# Mutations in a minibinder against Paenibacillus methylmalonyl-CoA mutase

The binder covered a surface of Paenibacillus methylmalonyl-CoA mutase made of helices, loops and a short stretch of strand, where nonpolar side chains and exposed backbone lay among charged residues. Every structure and binding outcome here was computed rather than measured.

Target sequence: MNSTHPGFGSETKRPPTVLIAKCGLDGHDRGALVVARGLREEGFAVFYTGIRRTPEEVARQAVDVAADCVGLSSLAGAHLTIVPRLVDALRDAGWRGLLVVGGIIPAADEPALRATGVAAVFRPHQRVSEAAAFLRDALHTANGIFGENEVG

Starting binder, 93 residues: SKKKKKLKKLIKKLVKFKRKIRKKGGKASKKDIKELKKFLREMLKKRKDGMMTKSAVATAKLVLKKIDAGKIDYFMVANVLLAMLIQNYKRLN

Co-folded model of the target and the binder:
Amino acid sequence: MNSTHPGFGSETKRPPTVLIAKCGLDGHDRGALVVARGLREEGFAVFYTGIRRTPEEVARQAVDVAADCVGLSSLAGAHLTIVPRLVDALRDAGWRGLLVVGGIIPAADEPALRATGVAAVFRPHQRVSEAAAFLRDALHTANGIFGENEVG
Amino acid sequence: SKKKKKLKKLIKKLVKFKRKIRKKGGKASKKDIKELKKFLREMLKKRKDGMMTKSAVATAKLVLKKIDAGKIDYFMVANVLLAMLIQNYKRLN
């Protein structure tokens, strides 16, 4: 019944923005679209690059939509070459934000991806709600986890 | 628990570091680099206390190598380390 508009102030925030990207020759986009829908249902503003984008095209779009997070959807094989190129392109475009990777990624490759700048790797069978929870924590800083406002 | 309190302190240090690097447009001074290296070495020491996963230690070692090679994005790496520490914090009961 009550249609109340939120106030204003520094604590009123737009929803976090996620750009979901497909780079390289991967033409499969159904998984990316399912993830995009799921993240929108979780309250994120979600954009999708389309398939077969270059790292530079992804970086330009990340800036254009003011993405807080770029999520690279990867199906196989090329992540060790594509991810460093994407990081360089994002940096060169002046984008600063959270980079995550989803898809089929060998566990042995995760430390190298992380050392390059990948904050998390999501597997195909993980629920979108798990990714959403991770993104909320990472984008809202540690303060939301600890709740420290008073001295005892 | 003592482990959670110690990990919380590490997380707070890293949040402050990330905020500083953001204000500098992603650039790290020599002092900032020394601070990060000290932080990473502290993470390595916490492995035997059960506060760090094998993955977090492996990442910290690789980040140290990348700092020495001069090929590192300090803002992006701060994001990675923070995300890993938050996950560790939640994993501890």

The binder's helix 3 lay against target P111, R114 and A115. Helix 4 ran from target V87 and R96–L99, across G117–A119, to F134 and D137, while helices 1 and 4 both reached target F146. Each candidate was made from, and compared with, the best design so far, called the parent. Mutations always refer to the binder.

## D73E/M76L

Following D73E/M76L, the binder was predicted to bind about as tightly as the parent. Loop residue D73 had only grazed target R91. The longer glutamate formed a salt bridge with it and touched target V87, but also approached the like-charged D88. In helix 4, L76 kept methionine's contacts with target V87 and G117 but lost L99. Gains and costs may have cancelled, and the parent stayed.

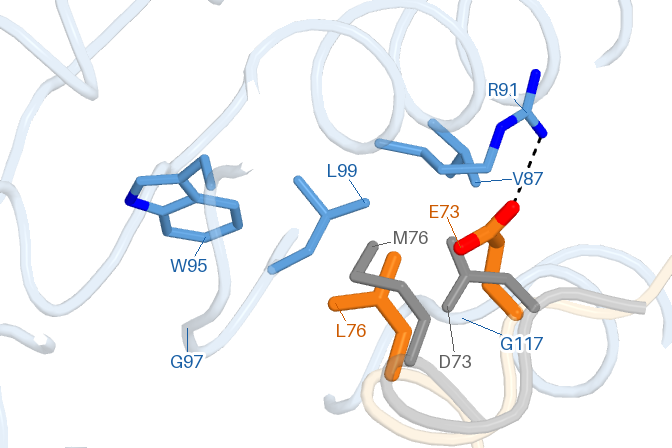
M76L and D73E near target V87, R91, L99 and G117, with old side chains gray, new ones orange and target residues blue. Only one of the repeated predictions is pictured each time, with dashes for its possible hydrogen bonds; the text goes by what most predictions agree on, which may be fewer bonds.

## M76L/M84I

The model suggested that M76L/M84I left recognition essentially unchanged. Here L76 retained target V87, L99 and G117, and I84, also in helix 4, met target R114 as methionine had. Both exchanges preserved nonpolar character, which plausibly explained the tie. Neither was adopted.

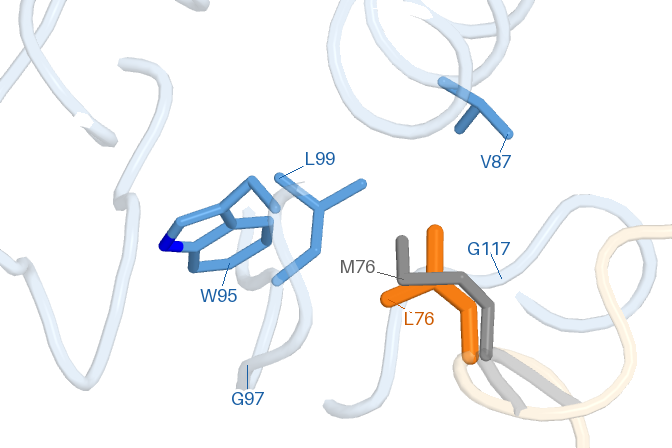
M76L beside target V87, L99 and G117.

## S55E/N79D

The predicted affinity of S55E/N79D sank far below the parent's, and no reliable complex emerged. S55 in helix 3 had hydrogen-bonded to target R114. N79 in helix 4 had hydrogen-bonded to the backbone of target G97 and rested against L98. Aspartate lacks asparagine's hydrogen-bond donor and is costly to bury, although S55E could also have contributed.

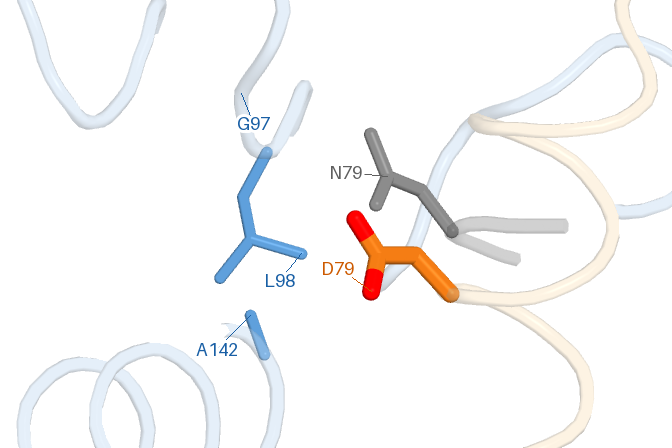
N79D beside target G97 and L98.

## I11W/F75M

Modelled engagement by I11W/F75M persisted at about the parent's level. In helix 1, tryptophan kept isoleucine's contact with target F146 and added H140. In helix 4, methionine only brushed target R96, against which the phenylalanine had lain. The binder shifted, gaining contacts with target A119, D137 and F146, but no net benefit followed and the parent was retained.

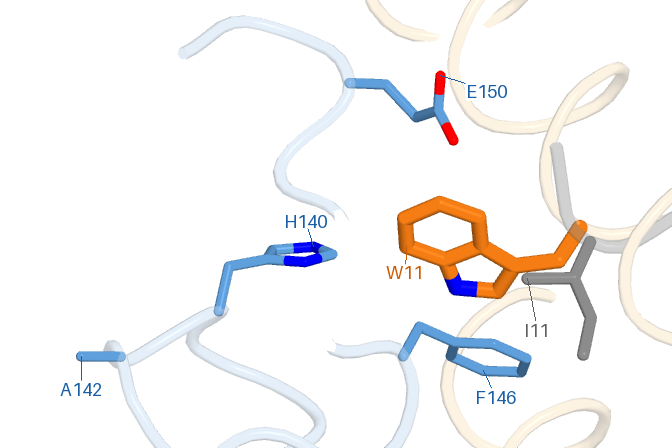
I11W near target H140 and F146.

## T59I/V63F

For T59I/V63F, the computed call was weaker binding than the parent. In helix 3, I59 added target P111 to threonine's contact with R114, and F63 met target A115 as valine had. However, the binder moved: its A58 and L62 left target P111, and its V80 left target V118. The added bulk may have displaced the helix.

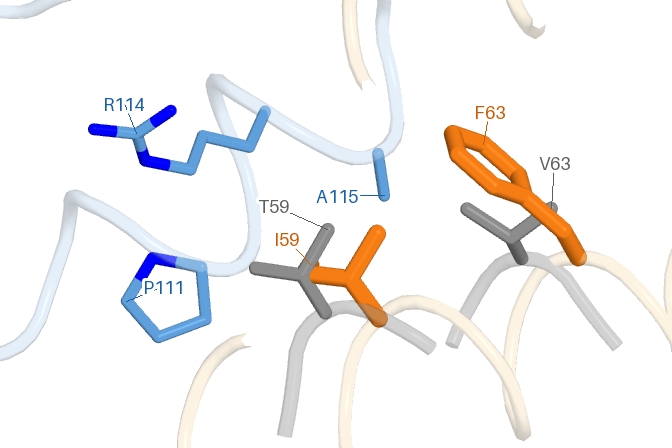
T59I and V63F facing target P111, R114 and A115.

## V63A/N79L

Against the parent, V63A/N79L lost heavily on predicted affinity and yielded no dependable pose. Alanine offered less surface where V63 had touched target A115. Leucine could not reproduce the hydrogen bond from binder N79 to the target G97 backbone. As with N79D, removal of the amide was a likely cause, but it was not isolated.

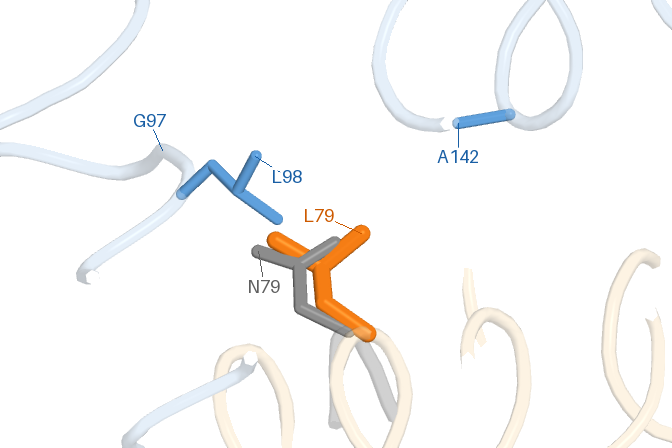
N79L beside target G97 and L98.

## K66V/F75M

Following K66V/F75M, binding was expected to be far weaker, with no credible placement. K66 in helix 3 had reached target A115, and F75 had lain against target R96. F75M had been tolerated alongside I11W, so suspicion fell on the short, branched valine or on the combination.

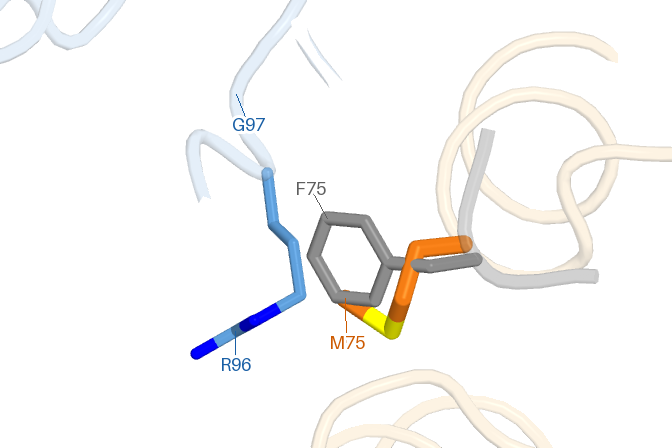
F75M near target R96 and G97.

## L62Y/Y89K

The model indicated that L62Y/Y89K made little difference to recognition. In helix 3, tyrosine kept leucine's contact with target P111 and extended to A112. Late in helix 4, lysine gave up Y89's contact with target F146 and found no stable replacement. The effects were either small or offsetting, and the parent stood.

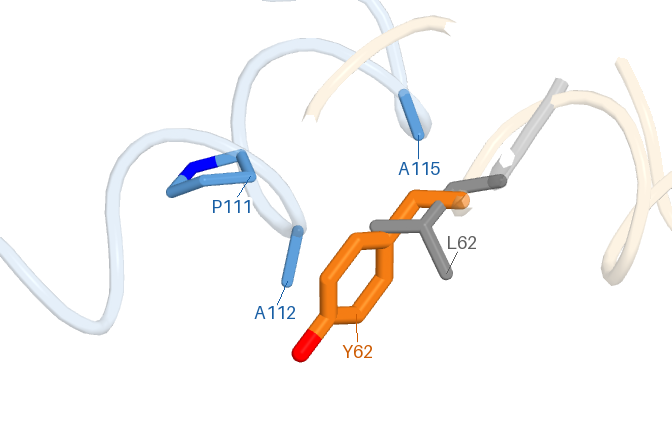
L62Y near target P111, A112 and A115.

## N79D/V80Y

Predicted affinity for N79D/V80Y fell far below the parent's, and the complex could not be placed reliably. Binder V80 in helix 4 had nestled against target R114, G117, V118 and A119. Tyrosine probably crowded this close approach, while aspartate again removed the amide that bonded to target G97. Either might have sufficed.

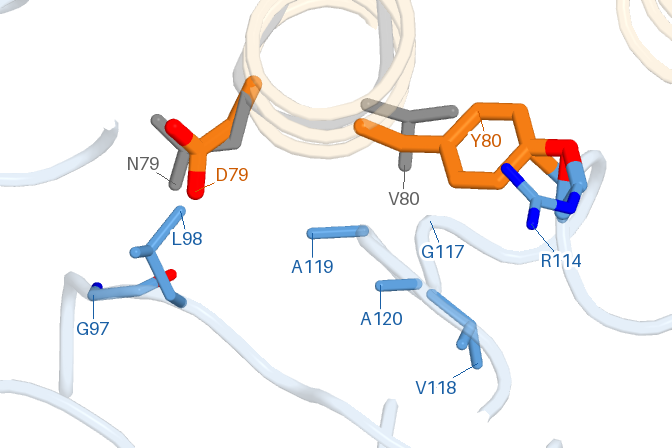
V80Y and N79D near target G97, L98, R114 and G117–A119.

## V80F/M84L

Computed engagement waned sharply with V80F/M84L, leaving no trustworthy pose. Both original residues had touched target R114. Position 84 had already accepted isoleucine, and binder N79 was intact this time, which strengthened the inference that an aromatic ring did not fit at position 80.

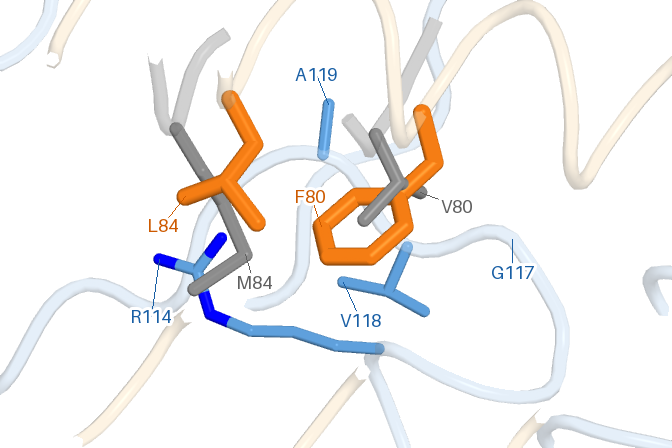
V80F and M84L near target R114 and G117–A119.

## D73R/K90R

The predicted verdict on D73R/K90R was much weaker binding. R73 formed a salt bridge with target D88 and touched V87, but sat close to the positive R91. In helix 4, R90 preserved lysine's salt bridge with target D137. Binder R22 also came near target R96. Repulsion may have outweighed the new pairing, though the contacts did not fully explain so large a loss.

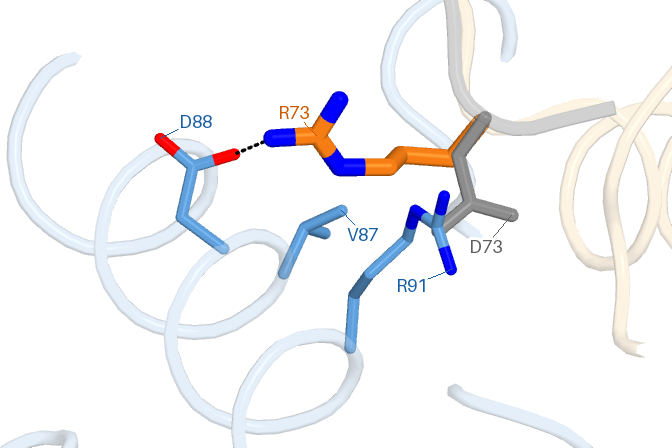
D73R near target V87, D88 and R91.

## V15A/T59E

V15A/T59E trailed the parent by a wide margin in predicted affinity, with no convincing complex. V15 in helix 1 had made no lasting target contact, so any effect of shortening it was probably indirect. T59 had lain against target R114. Glutamate might have paired with that arginine, but perhaps brought too much length and charge to a close-fitting site.

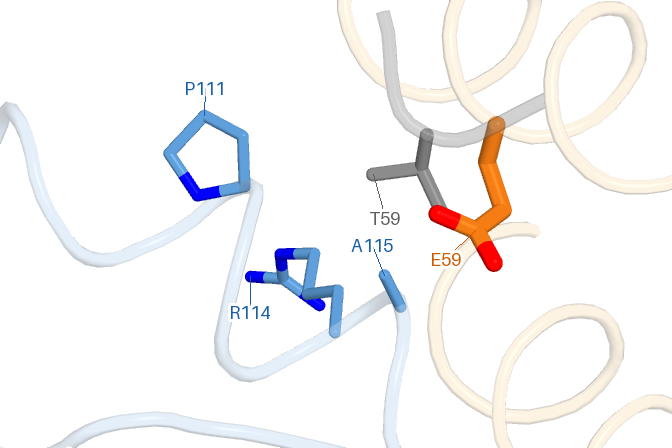
T59E near target P111, R114 and A115.

## M76L/I86K

Following M76L/I86K, the binder was predicted to bind more tightly, and it became the parent. L76 maintained contact with target V87, L99 and G117. In helix 4, I86 had scarcely reached target D137, whereas lysine formed a salt bridge with it and hydrogen-bonded to its backbone and to target T141. M76L had appeared in two ties, making this polar network the likelier source of the gain, although I86K was never tried alone.

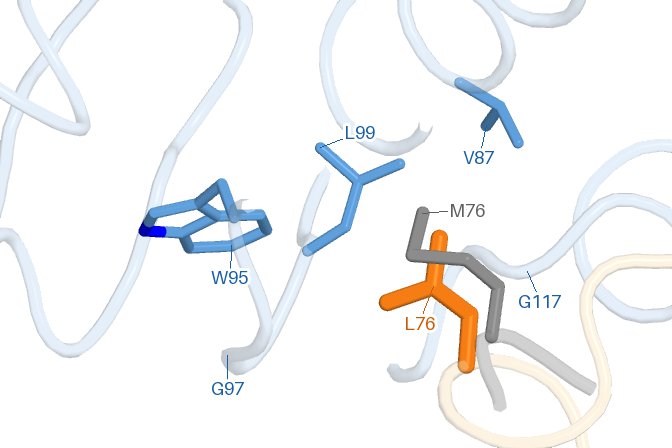
M76L beside target V87, L99 and G117.

## L82F/Y89Q

The model suggested that L82F/Y89Q severely hindered recognition. In helix 4, phenylalanine added target A142 to leucine's contact with T141, while Q89 lost tyrosine's marginal touch on target G152. Binder K86 lost both its salt bridge and its backbone hydrogen bond with target D137, and binder L76 left target L99. The larger ring may have disturbed the seating of the helix.

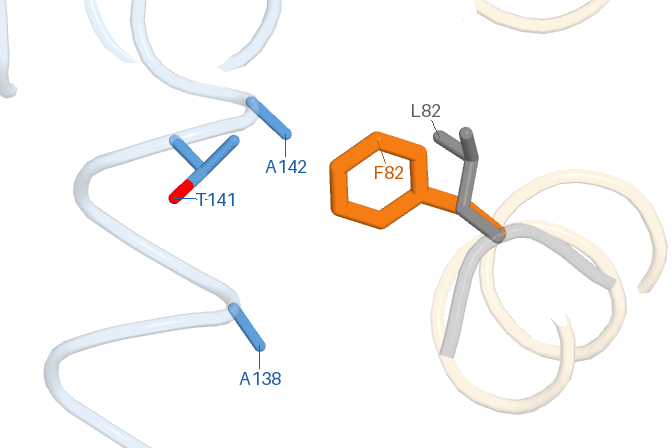
L82F near target A138, T141 and A142.

## K18R/V80A

The predicted affinity of K18R/V80A rose above the parent's, and both mutations were carried forward. In helix 1, arginine still touched target A142 but lacked lysine's hydrogen bond to its backbone. A80 kept target R114 and G117 while releasing V118 and A119. Binder A83 now reached target A119 and binder L62 reached target A112, although binder K86 lost its backbone hydrogen bond. Alanine may have let the helices settle more comfortably, but the two mutations were not separated.

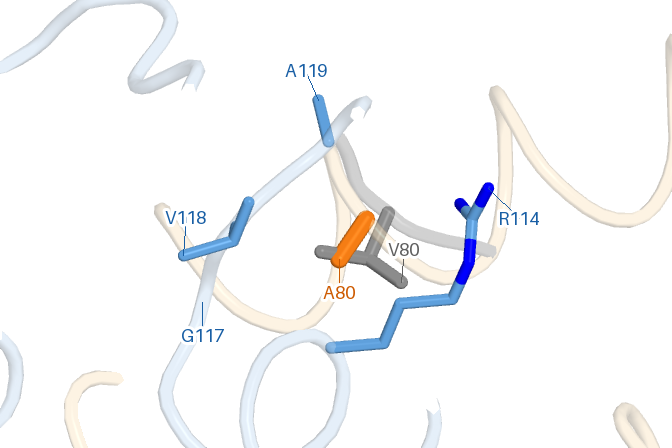
V80A facing target R114 and G117–A119.

## G26Y/A80D

Modelled engagement dropped steeply with G26Y/A80D, and no reliable pose remained. Binder G26 had skimmed target R96 from a loop that may have needed glycine's flexibility. Aspartate replaced the methyl group facing target R114 and G117, probably forcing a charge against the target backbone despite the nearby arginine.

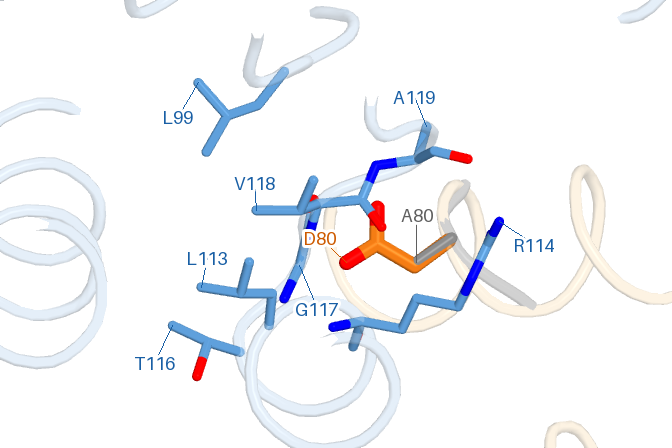
A80D, laid onto the parent's pose, near target R114 and G117–A119.

## F75L/A80G

For F75L/A80G, the computed call was far weaker binding. Leucine kept target R96 but lost phenylalanine's contact with G97. Glycine made only glancing contact with target R114, V118 and A119, and may also have loosened helix 4. New contacts from binder K8 and Y89 to target V151 evidently did not compensate.

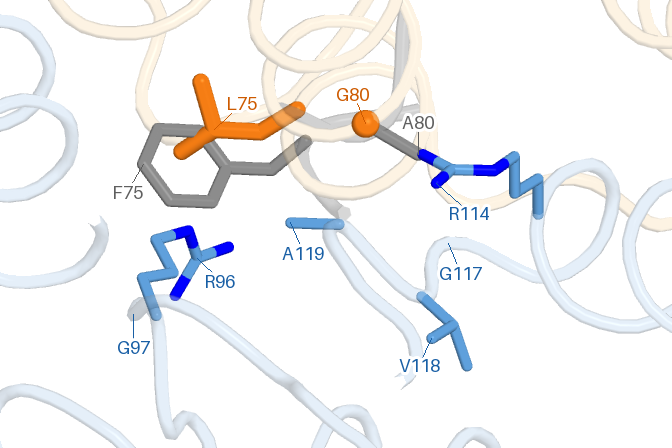
A80G and F75L near target R96, G97, R114 and G117–A119.

## K86R/Y89K

Against the parent, K86R/Y89K roughly tied on predicted affinity and was not adopted. R86 kept the hydrogen bond to target T141 but lost the salt bridge with D137, and K89 again gave up target F146. The contacts did not explain why these losses cost so little, but the salt bridge appeared dispensable in this variant.

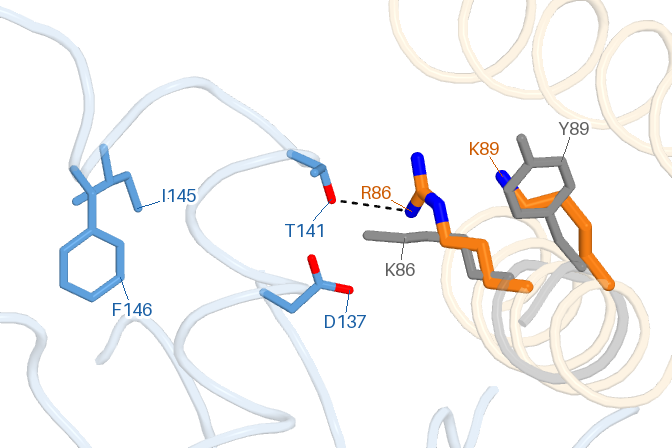
K86R and Y89K near target D137, T141 and F146.

## The final design and what the target favored

The best design overall carried K18R/M76L/V80A/I86K. It was predicted to bind far better than the starting design, with a confidently modelled interface.

Final sequence: SKKKKKLKKLIKKLVKFRRKIRKKGGKASKKDIKELKKFLREMLKKRKDGMMTKSAVATAKLVLKKIDAGKIDYFLVANALLAMLKQNYKRLN

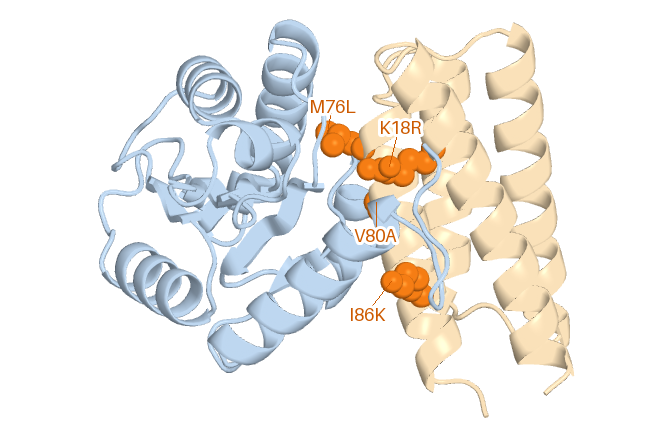
The final complex, with the target pale blue, the binder pale orange and side chains that differ from the start as orange spheres.

Since mutations came in pairs, preferences at single positions remained inferences. The predictions favored a close-fitting helix 4, with asparagine at binder position 79 bonding to the target G97 backbone and a small nonpolar residue at 80 facing target R114 and G117. Alanine or valine suited position 80, whereas every candidate with an aromatic, aspartate or glycine there fared far worse. Beside this core, the predictions supported phenylalanine at 75 against target R96 and G97, leucine or methionine at 76 against target V87, and a long basic residue at 86 reaching target T141 and, with lysine, D137.

In helix 3, they favored keeping binder T59, V63 and K66 against target R114 and A115, while positions 11, 62, 84 and 89 elsewhere on the interface looked more permissive. They argued against extra bulk at binder positions 59, 63 and 82, against acidic residues at 59, 79 and 80, and against a positive charge at 73 beside target R91.